# Mutating a minibinder against the ribonuclease P protein

The target is the ribonuclease P protein component from Candidatus Shapirobacteria.

Target sequence: MLKKINRISREVEIKEVLKDGRYLHDEFWMRKWINLPPRPAGEASLFDKRDTVRKFLVIVSKKVAKLAVDRNRMKRLAYEVIRKNLEKLPEGIRMVLVIKKPYEKIGNEIISGL

Starting binder: PDDDDLSAEELARIFVEPVKKNPSSYDIVAAIFNGSSEFKEFKKAVKNGKTEEAYRLLLDVLA

Co-folded model of the target and the binder:
Amino acid sequence: MLKKINRISREVEIKEVLKDGRYLHDEFWMRKWINLPPRPAGEASLFDKRDTVRKFLVIVSKKVAKLAVDRNRMKRLAYEVIRKNLEKLPEGIRMVLVIKKPYEKIGNEIISGL
Amino acid sequence: PDDDDLSAEELARIFVEPVKKNPSSYDIVAAIFNGSSEFKEFKKAVKNGKTEEAYRLLLDVLA
């Protein structure tokens, strides 16, 4: 299961995604995310202050599934895909994933193109 | 459930607050309502300053 440190936990983190996020729509989900800005050219600093922790939030509403157990299962499956591929994702990425259709299994497509 | 996770109430409150003009400011909320008529009611409530009504609409689908 994806560790708490890799979950969006603060309002400001969501507000950054809402303000500046890129987005992709798909039949089964909607993704909105921001990337860590690239390090300025020629900077070799001992004091890199960029927050490189990757953070994610998965949202499944009642419009997708009535029962909380079903919504929680879908969230857990999506978080597991993220966990298994975490080190492949851009450093400092923050993403909100909104599920639009129910699923029984889900694969790496939810993290493709990031 | 941990104190690091955002609750449905916290999420609803965050998404209800007026967002500065941005072409995609409602895209997350639109996806949450998933094509239901409540999204139109949500947008109308926000436009008319009816923050509590908008909050309740969103909380009802998140909680």
């Amino acid at each position: 299961m994806l560790k708490k440190i890799n979950r969006i936990s603060r309002e400001v983190e969501i507000k950054e995604v809402l303000k500046d996020g890129r987005y992709l729509h798909d039949e089964f989900w909607m993704r909105k995310w921001i990337n860590l800005p690239p390090r300025p050219a020629g900077e070799a600093s001992l004091f890199d202050k960029r927050d490189t922790v990757r953070k994610f939030l998965v949202i499944v509403s009642k419009k997708v599934a009535k029962l909380a157990v079903d919504r929680n299962r879908m969230k857990r499956l999506a978080y597991e895909v993220i966990r298994k591929n975490l080190e492949k994702l851009p450093e400092g990425i923050r993403m909100v994933l909104v599920i639009k259709k129910p699923y029984e299994k889900i694969g790496n497509e939810i993290i493709s193109g990031l | 459930p941990d104190d690091d996770d955002l609750s449905a109430e916290e999420l609803a409150r965050i998404f209800v607050e007026p967002v500065k003009k941005n072409p995609s400011s409602y895209d997350i909320v639109a996806a949450i309502f998933n094509g239901s008529s409540e999204f139109k009611e949500f947008k109308k409530a926000v436009k008319n300053g009816k923050t509590e009504e908008a909050y309740r609409l969103l909380l009802d689908v998140l909680a």

Every structure and effect described here is computed from a prediction of the interface rather than measured.

## Round 1: phenylalanine in place of Leu6

With phenylalanine in place of Leu6, in the binder's N-terminal loop, predicted binding is stronger. The leucine rests against the target's Ser9 and Ile14; the ring keeps both and extends to Ile8, Arg10 and Glu11, so its broader face probably covers this patch better. Elsewhere, binder Asp5 and Arg13 gain salt bridges to target Lys4 and Glu11, respectively, and binder Ser24 gains a hydrogen bond to the target backbone at Lys19. This design becomes the reference, the best so far, on which further mutations are made and judged.

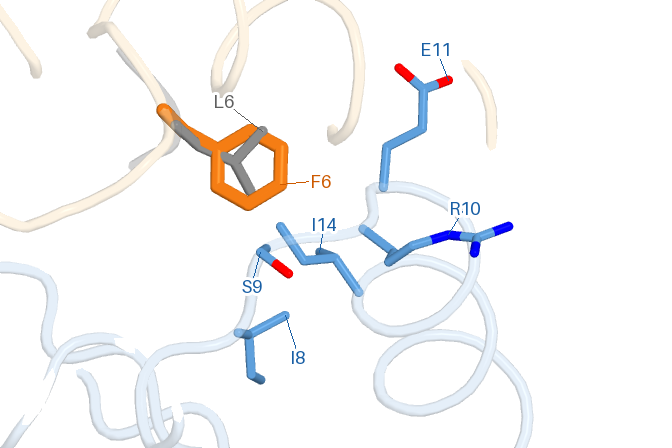
Phenylalanine (orange) in place of binder Leu6 (gray), with target Ile8, Ser9, Arg10, Glu11 and Ile14 in blue. Dashes in these pictures mark polar contacts in a single prediction; a bond that most other predictions lack is treated as absent in the text.

## Round 2: glutamate in place of Asp4

Glutamate in place of Asp4, in the same loop, brings a predicted loss. The aspartate forms salt bridges with target Arg7 and Lys75, and lies against Tyr79 with a hydrogen bond to it. Glutamate retains only the Lys75 bridge, and the binder's Arg13 bridge also disappears. Since the charge is unchanged, the extra methylene seems to put the carboxylate out of position. Asp4 stays.

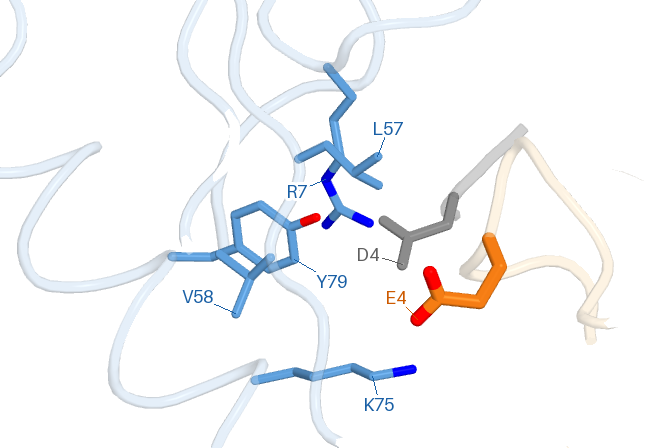
Glutamate in place of binder Asp4, with target Arg7, Lys75 and Tyr79.

## Round 3: asparagine in place of Phe33

The modelled interface deteriorates sharply with asparagine in place of Phe33, in the binder's second helix. Either residue only grazes target Lys63, so direct contact does not explain it. Farther away, binder Ile14 loses target Lys15 and binder Ile28 loses target Val98. The ring may support the binder's own fold in a way a small polar amide cannot, and it is kept.

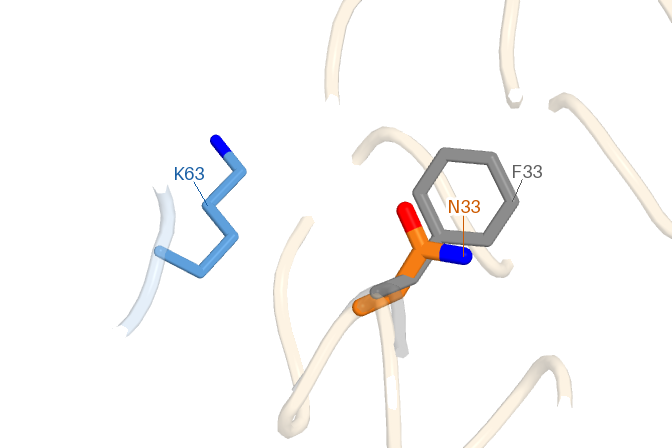
Asparagine in place of binder Phe33, with target Lys63.

## Round 4: tryptophan in place of Ala63

At the binder's C-terminus, tryptophan in place of Ala63 makes predicted binding weaker. Alanine sits lightly against target Lys62 and Arg71. Tryptophan hydrogen-bonds to Lys62 through its backbone, but the indole finds no partner, and binder Arg13 loses its bridge to target Glu11. The added bulk apparently has nowhere useful to go, and Ala63 remains.

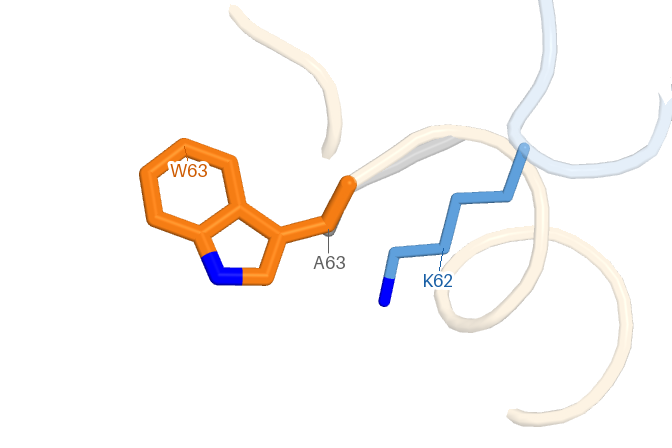
Tryptophan in place of binder Ala63, with target Lys62.

## Round 5: asparagine in place of Asp60

Asparagine in place of Asp60, in the binder's fourth helix, leaves predicted binding about the same. A glancing contact with target Lys62 becomes a hydrogen bond from the binder's backbone, which needs no particular side chain. The negative charge looks dispensable, but with no gain the mutation is not carried forward.

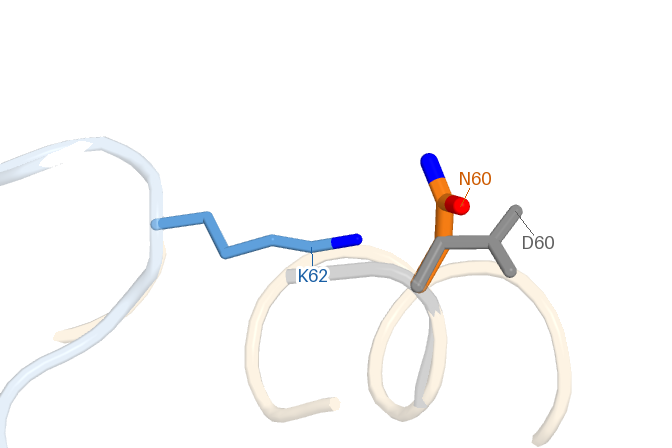
Asparagine in place of binder Asp60, with target Lys62.

## Round 6: histidine in place of Asn22

Histidine in place of Asn22, in the loop between the binder's first two helices, brings a predicted gain. Both residues lean on target Lys19, so the contacts offer no clear reason. The imidazole may present a better surface to the lysine's aliphatic stem than the amide does. The design with Phe6 and His22 is now the reference.

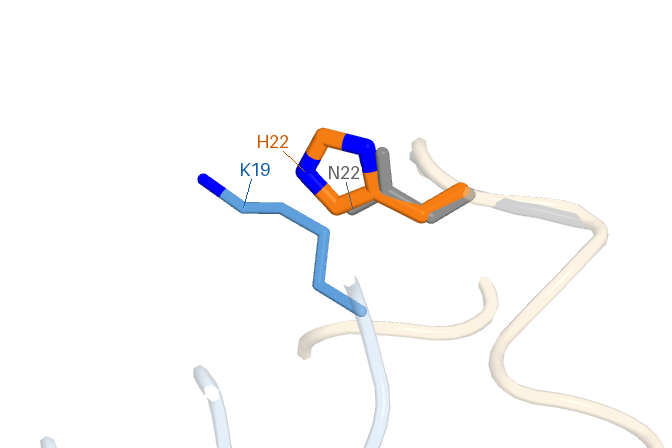
Histidine in place of binder Asn22, with target Lys19.

## Round 7: alanine in place of Ser25

In the binder's second helix, alanine in place of Ser25 makes little predicted difference. Serine touches target Leu18 and hydrogen-bonds to its backbone. Alanine keeps the touch but has no hydroxyl for the bond, suggesting that the bond contributes little on balance. The reference keeps serine.

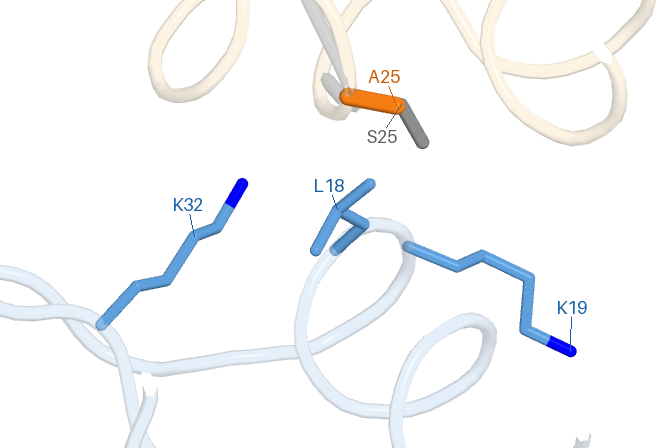
Alanine in place of binder Ser25, with target Leu18, Lys19 and Lys32.

## Round 8: isoleucine in place of Phe15

Predicted binding holds steady with isoleucine in place of Phe15, in the binder's first helix. The ring spans the target's hydrophobic Ile14, Leu18 and Ile59, whereas isoleucine reaches only Leu18. Binder Ala31 meanwhile picks up target Lys100. Either that compensates or the ring's full reach is unnecessary; Phe15 is retained.

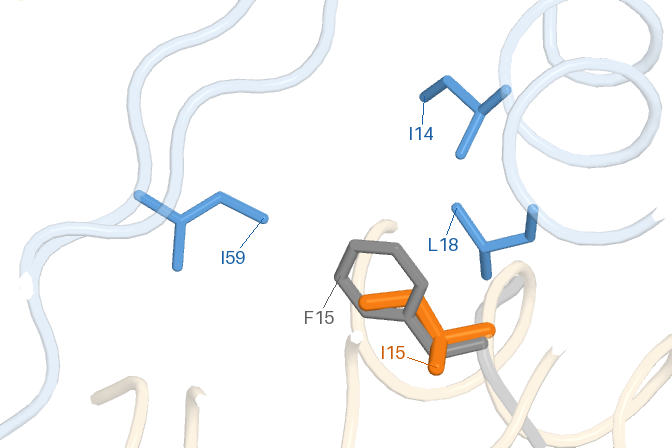
Isoleucine in place of binder Phe15, with target Ile14, Leu18 and Ile59.

## Round 9: alanine in place of Phe6

Back in the binder's N-terminal loop, alanine in place of Phe6 weakens predicted binding. The methyl group holds none of the ring's contacts with target Ile8 through Glu11 and Ile14. Its neighbours also change partners: binder Asp4 lets go of target Tyr79, and its salt bridge to target Arg7 passes to binder Asp2. Phe6, which stays, seems both to cover the target and to position the acidic loop.

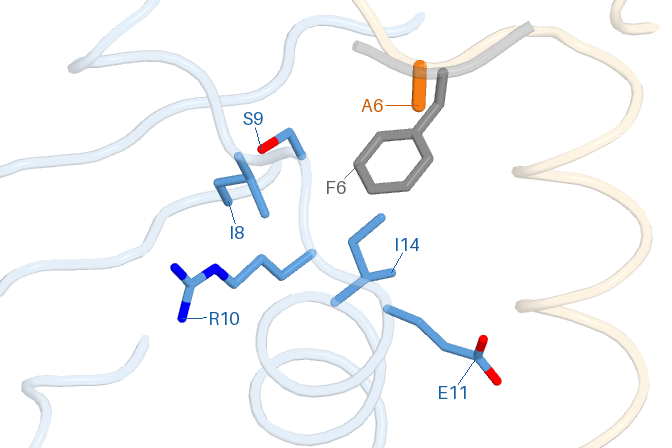
Alanine in place of binder Phe6, with target Ile8, Ser9, Arg10, Glu11 and Ile14.

## Round 10: leucine in place of Phe15

Leucine in place of the binder's Phe15 gives neither a predicted gain nor a loss. Like isoleucine, it keeps target Leu18 and gives up Ile14 and Ile59, although binder Leu11 now meets target Ile59. A sizeable aliphatic side chain appears to serve as well as an aromatic one here. The reference is unchanged.

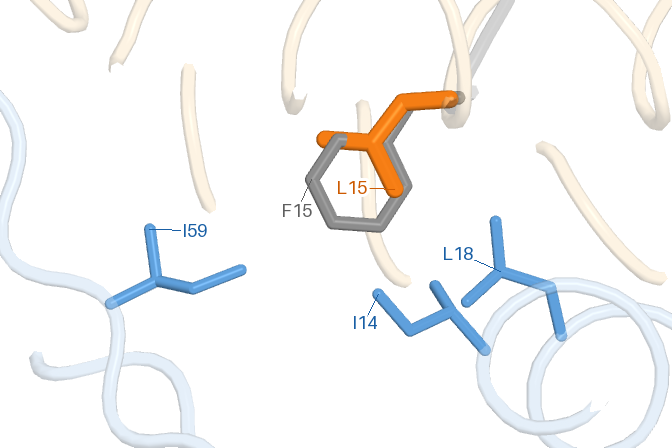
Leucine in place of binder Phe15, with target Ile14, Leu18 and Ile59.

## Round 11: methionine in place of Ile32

Methionine in place of Ile32, in the binder's second helix, causes a large predicted loss. The local partners are the same: each sits against target Ile59 and Val98 and hydrogen-bonds through its backbone to Ser61. Yet Ile14, Glu17 and Pro18 in the binder's first helix all lose their packing against target Lys15. Perhaps the longer, more flexible methionine seats the whole binder differently from the compact, branched isoleucine. Ile32 stays.

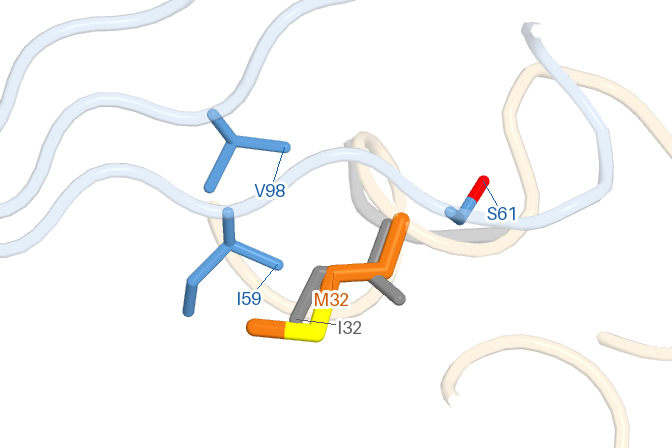
Methionine in place of binder Ile32, with target Ile59, Ser61 and Val98.

## Round 12: asparagine in place of Val61

The modelled interface fares about equally with asparagine in place of Val61, in the binder's fourth helix. The main-chain hydrogen bond with target Lys62 and the contact with Lys63 both survive. Asparagine adds a hydrogen bond to Lys63, while binder Asp60 loses its backbone bond to target Lys62. These changes may cancel, and the mutation is set aside.

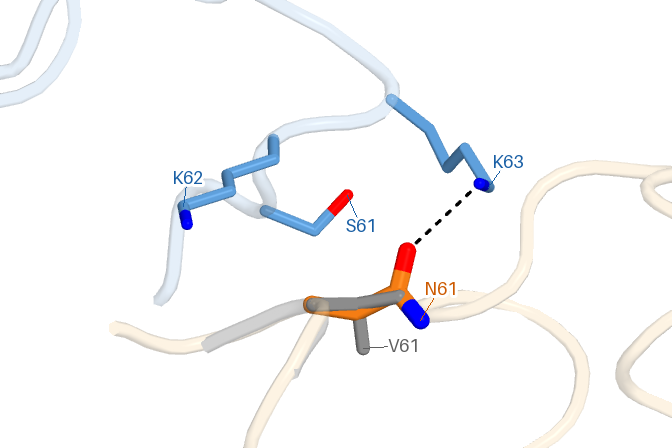
Asparagine in place of binder Val61, with target Ser61, Lys62 and Lys63.

## Round 13: tyrosine in place of Ser25

With tyrosine in place of the binder's Ser25, the modelled interface deteriorates. The ring touches target Lys19 as well as Leu18, but the hydrogen bond is gone, and binder Ile14, Glu17 and Pro18 no longer rest on target Lys15. Alanine gives up the same bond without penalty, so bulk is the likelier cause, perhaps by wedging the first helix away. Serine is kept.

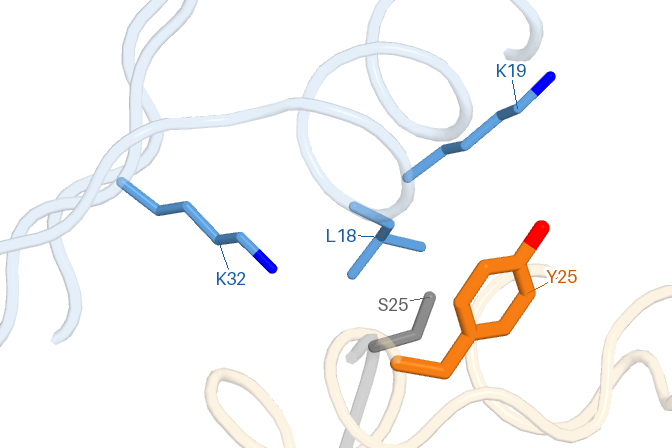
Tyrosine in place of binder Ser25, with target Leu18, Lys19 and Lys32.

## Round 14: glutamine in place of Ser25

Glutamine in place of the binder's Ser25 is a predicted loss. It trades serine's close hold on target Leu18 for faint contact with Leu18 and Lys32, and the same first-helix packing against target Lys15 disappears. That a flexible amide and an aromatic ring behave alike points to a size limit. The reference stands.

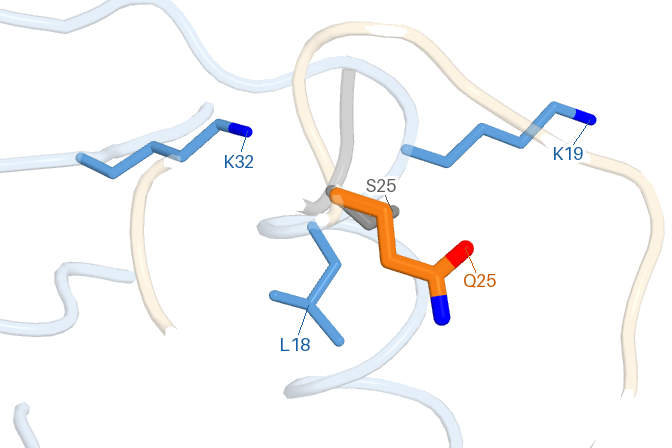
Glutamine in place of binder Ser25, with target Leu18, Lys19 and Lys32.

## Round 15: aspartate in place of Pro1

At the binder's N-terminus, aspartate in place of Pro1 leaves predicted binding much as it is. Proline lies against target Asn72, Lys75 and Arg76; aspartate merely skims these and Arg7. General attraction to this basic patch may offset the looser fit, though no salt bridge forms. Pro1 remains.

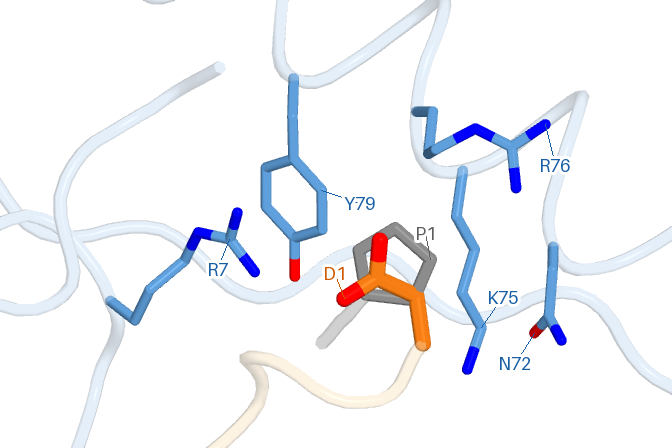
Aspartate in place of binder Pro1, with target Arg7, Asn72, Lys75 and Arg76.

## Round 16: glutamine in place of Ala63

Glutamine in place of the binder's terminal Ala63 is neutral in the prediction. In the current reference, alanine hydrogen-bonds to target Arg71 through its backbone, and glutamine does likewise. A main-chain contact plausibly allows some freedom of side chain, though the tryptophan result suggests limits. Alanine stays.

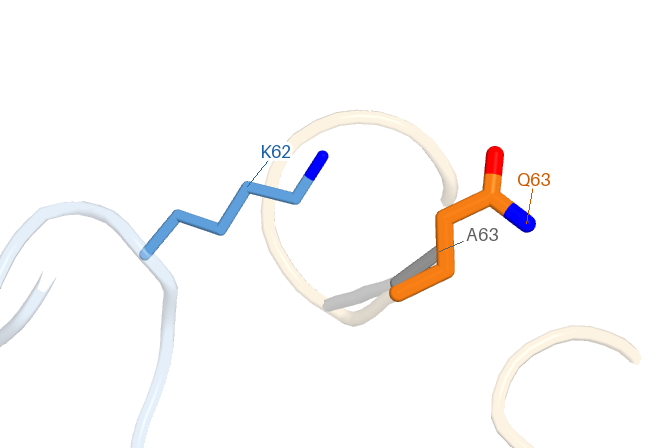
Glutamine in place of binder Ala63, with target Lys62.

## Round 17: leucine in place of Glu38

Leucine in place of Glu38, in the binder's third helix, hardly moves predicted binding. Glutamate forms a salt bridge with target Lys63, while leucine has no lasting partner on the target. Binder Arg13 also loses its bridge to target Glu11, and binder Pro1 gains contact with target Tyr79. These bridges seem to add little, as is common where water competes for the charges. The mutation is not kept.

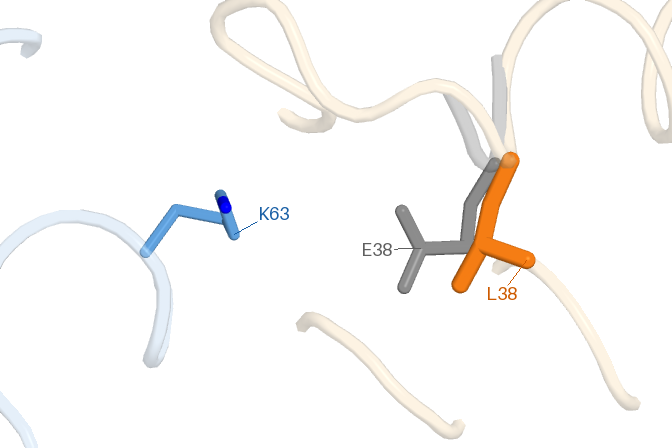
Leucine in place of binder Glu38, with target Lys63.

## Round 18: asparagine in place of Ser24

Early in the binder's second helix, asparagine in place of Ser24 produces no clear predicted change. Both hydrogen-bond to the backbone of target Lys19 and use their own backbone to bond with target Lys32. The amide apparently stands in for the hydroxyl without adding anything, and Ser24 remains.

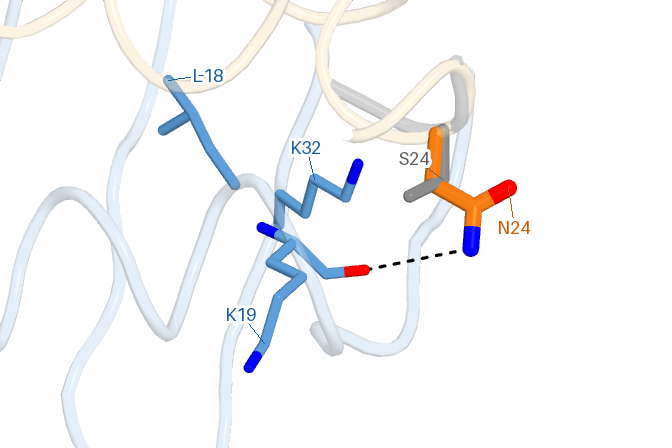
Asparagine in place of binder Ser24, with target Leu18, Lys19 and Lys32.

## Round 19: methionine in place of Leu62

Predicted binding stays level with methionine in place of Leu62, in the binder's fourth helix. Neither side chain does more than brush target Ile59. Binder Leu11 gains contact with target Leu57 and binder Ala63 a backbone bond to target Lys62, while the binder's Arg13 bridge is lost. The position looks peripheral to the interface, and leucine is retained.

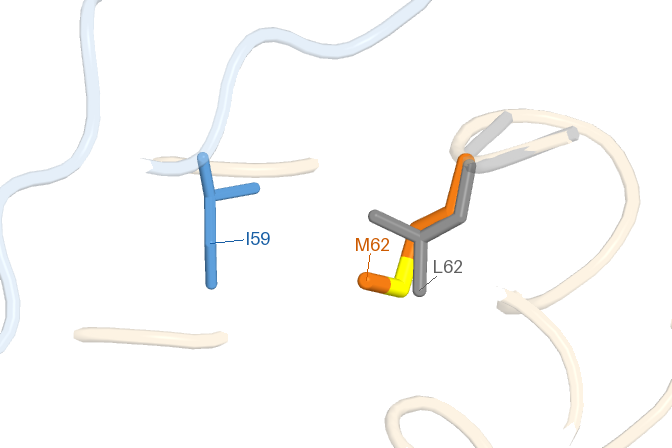
Methionine in place of binder Leu62, with target Ile59.

## The final design: phenylalanine in place of Leu6, histidine in place of Asn22

The best design carries Phe6 and His22. Its predicted binding is far stronger than that of the starting binder, and its interface is modelled with confidence.

Final binder: PDDDDFSAEELARIFVEPVKKHPSSYDIVAAIFNGSSEFKEFKKAVKNGKTEEAYRLLLDVLA

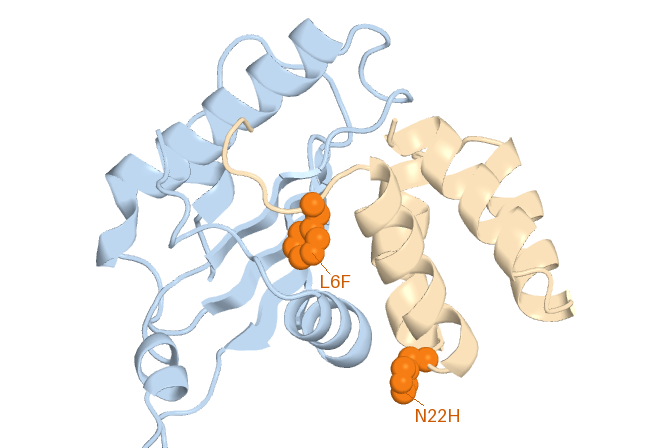
The final complex, with the target in pale blue, the binder in pale orange, and the binder's Phe6 and His22 side chains as orange spheres.

## What this target wants from a binder

The predictions favor a hydrophobic centre flanked by polar contacts. Binder Phe15, Ile28, Ala31 and Ile32 cover the target surface formed by Ile14, Leu18, Met30, Ile59, Val96 and Val98. Binder position 15 accepts phenylalanine, leucine or isoleucine, whereas position 32 strongly prefers isoleucine to methionine. Alongside, binder Ile14, Glu17 and Pro18 rest on target Lys15, and every variant that loses some of that packing has weaker predicted binding.

In the binder's loops, the predictions favor phenylalanine at position 6, histidine over asparagine at 22, and aspartate at 4, where the short acid engages target Arg7, Lys75 and Tyr79. Binder position 25 does best with a small residue, serine or alanine, while 24 accepts either serine or asparagine as a hydrogen-bond partner.

The binder changes to avoid, on these predictions, are bulk at 25, a longer acid at 4, tryptophan at 63, removal of the ring at 6 and, above all, methionine at 32 or asparagine at 33, even though Phe33 scarcely meets the target. The substitutions tried at 1, 38, 60, 61 and 62 are tolerated without predicted benefit. Despite the target's many basic residues, side-chain size and shape appear to matter more here than net charge.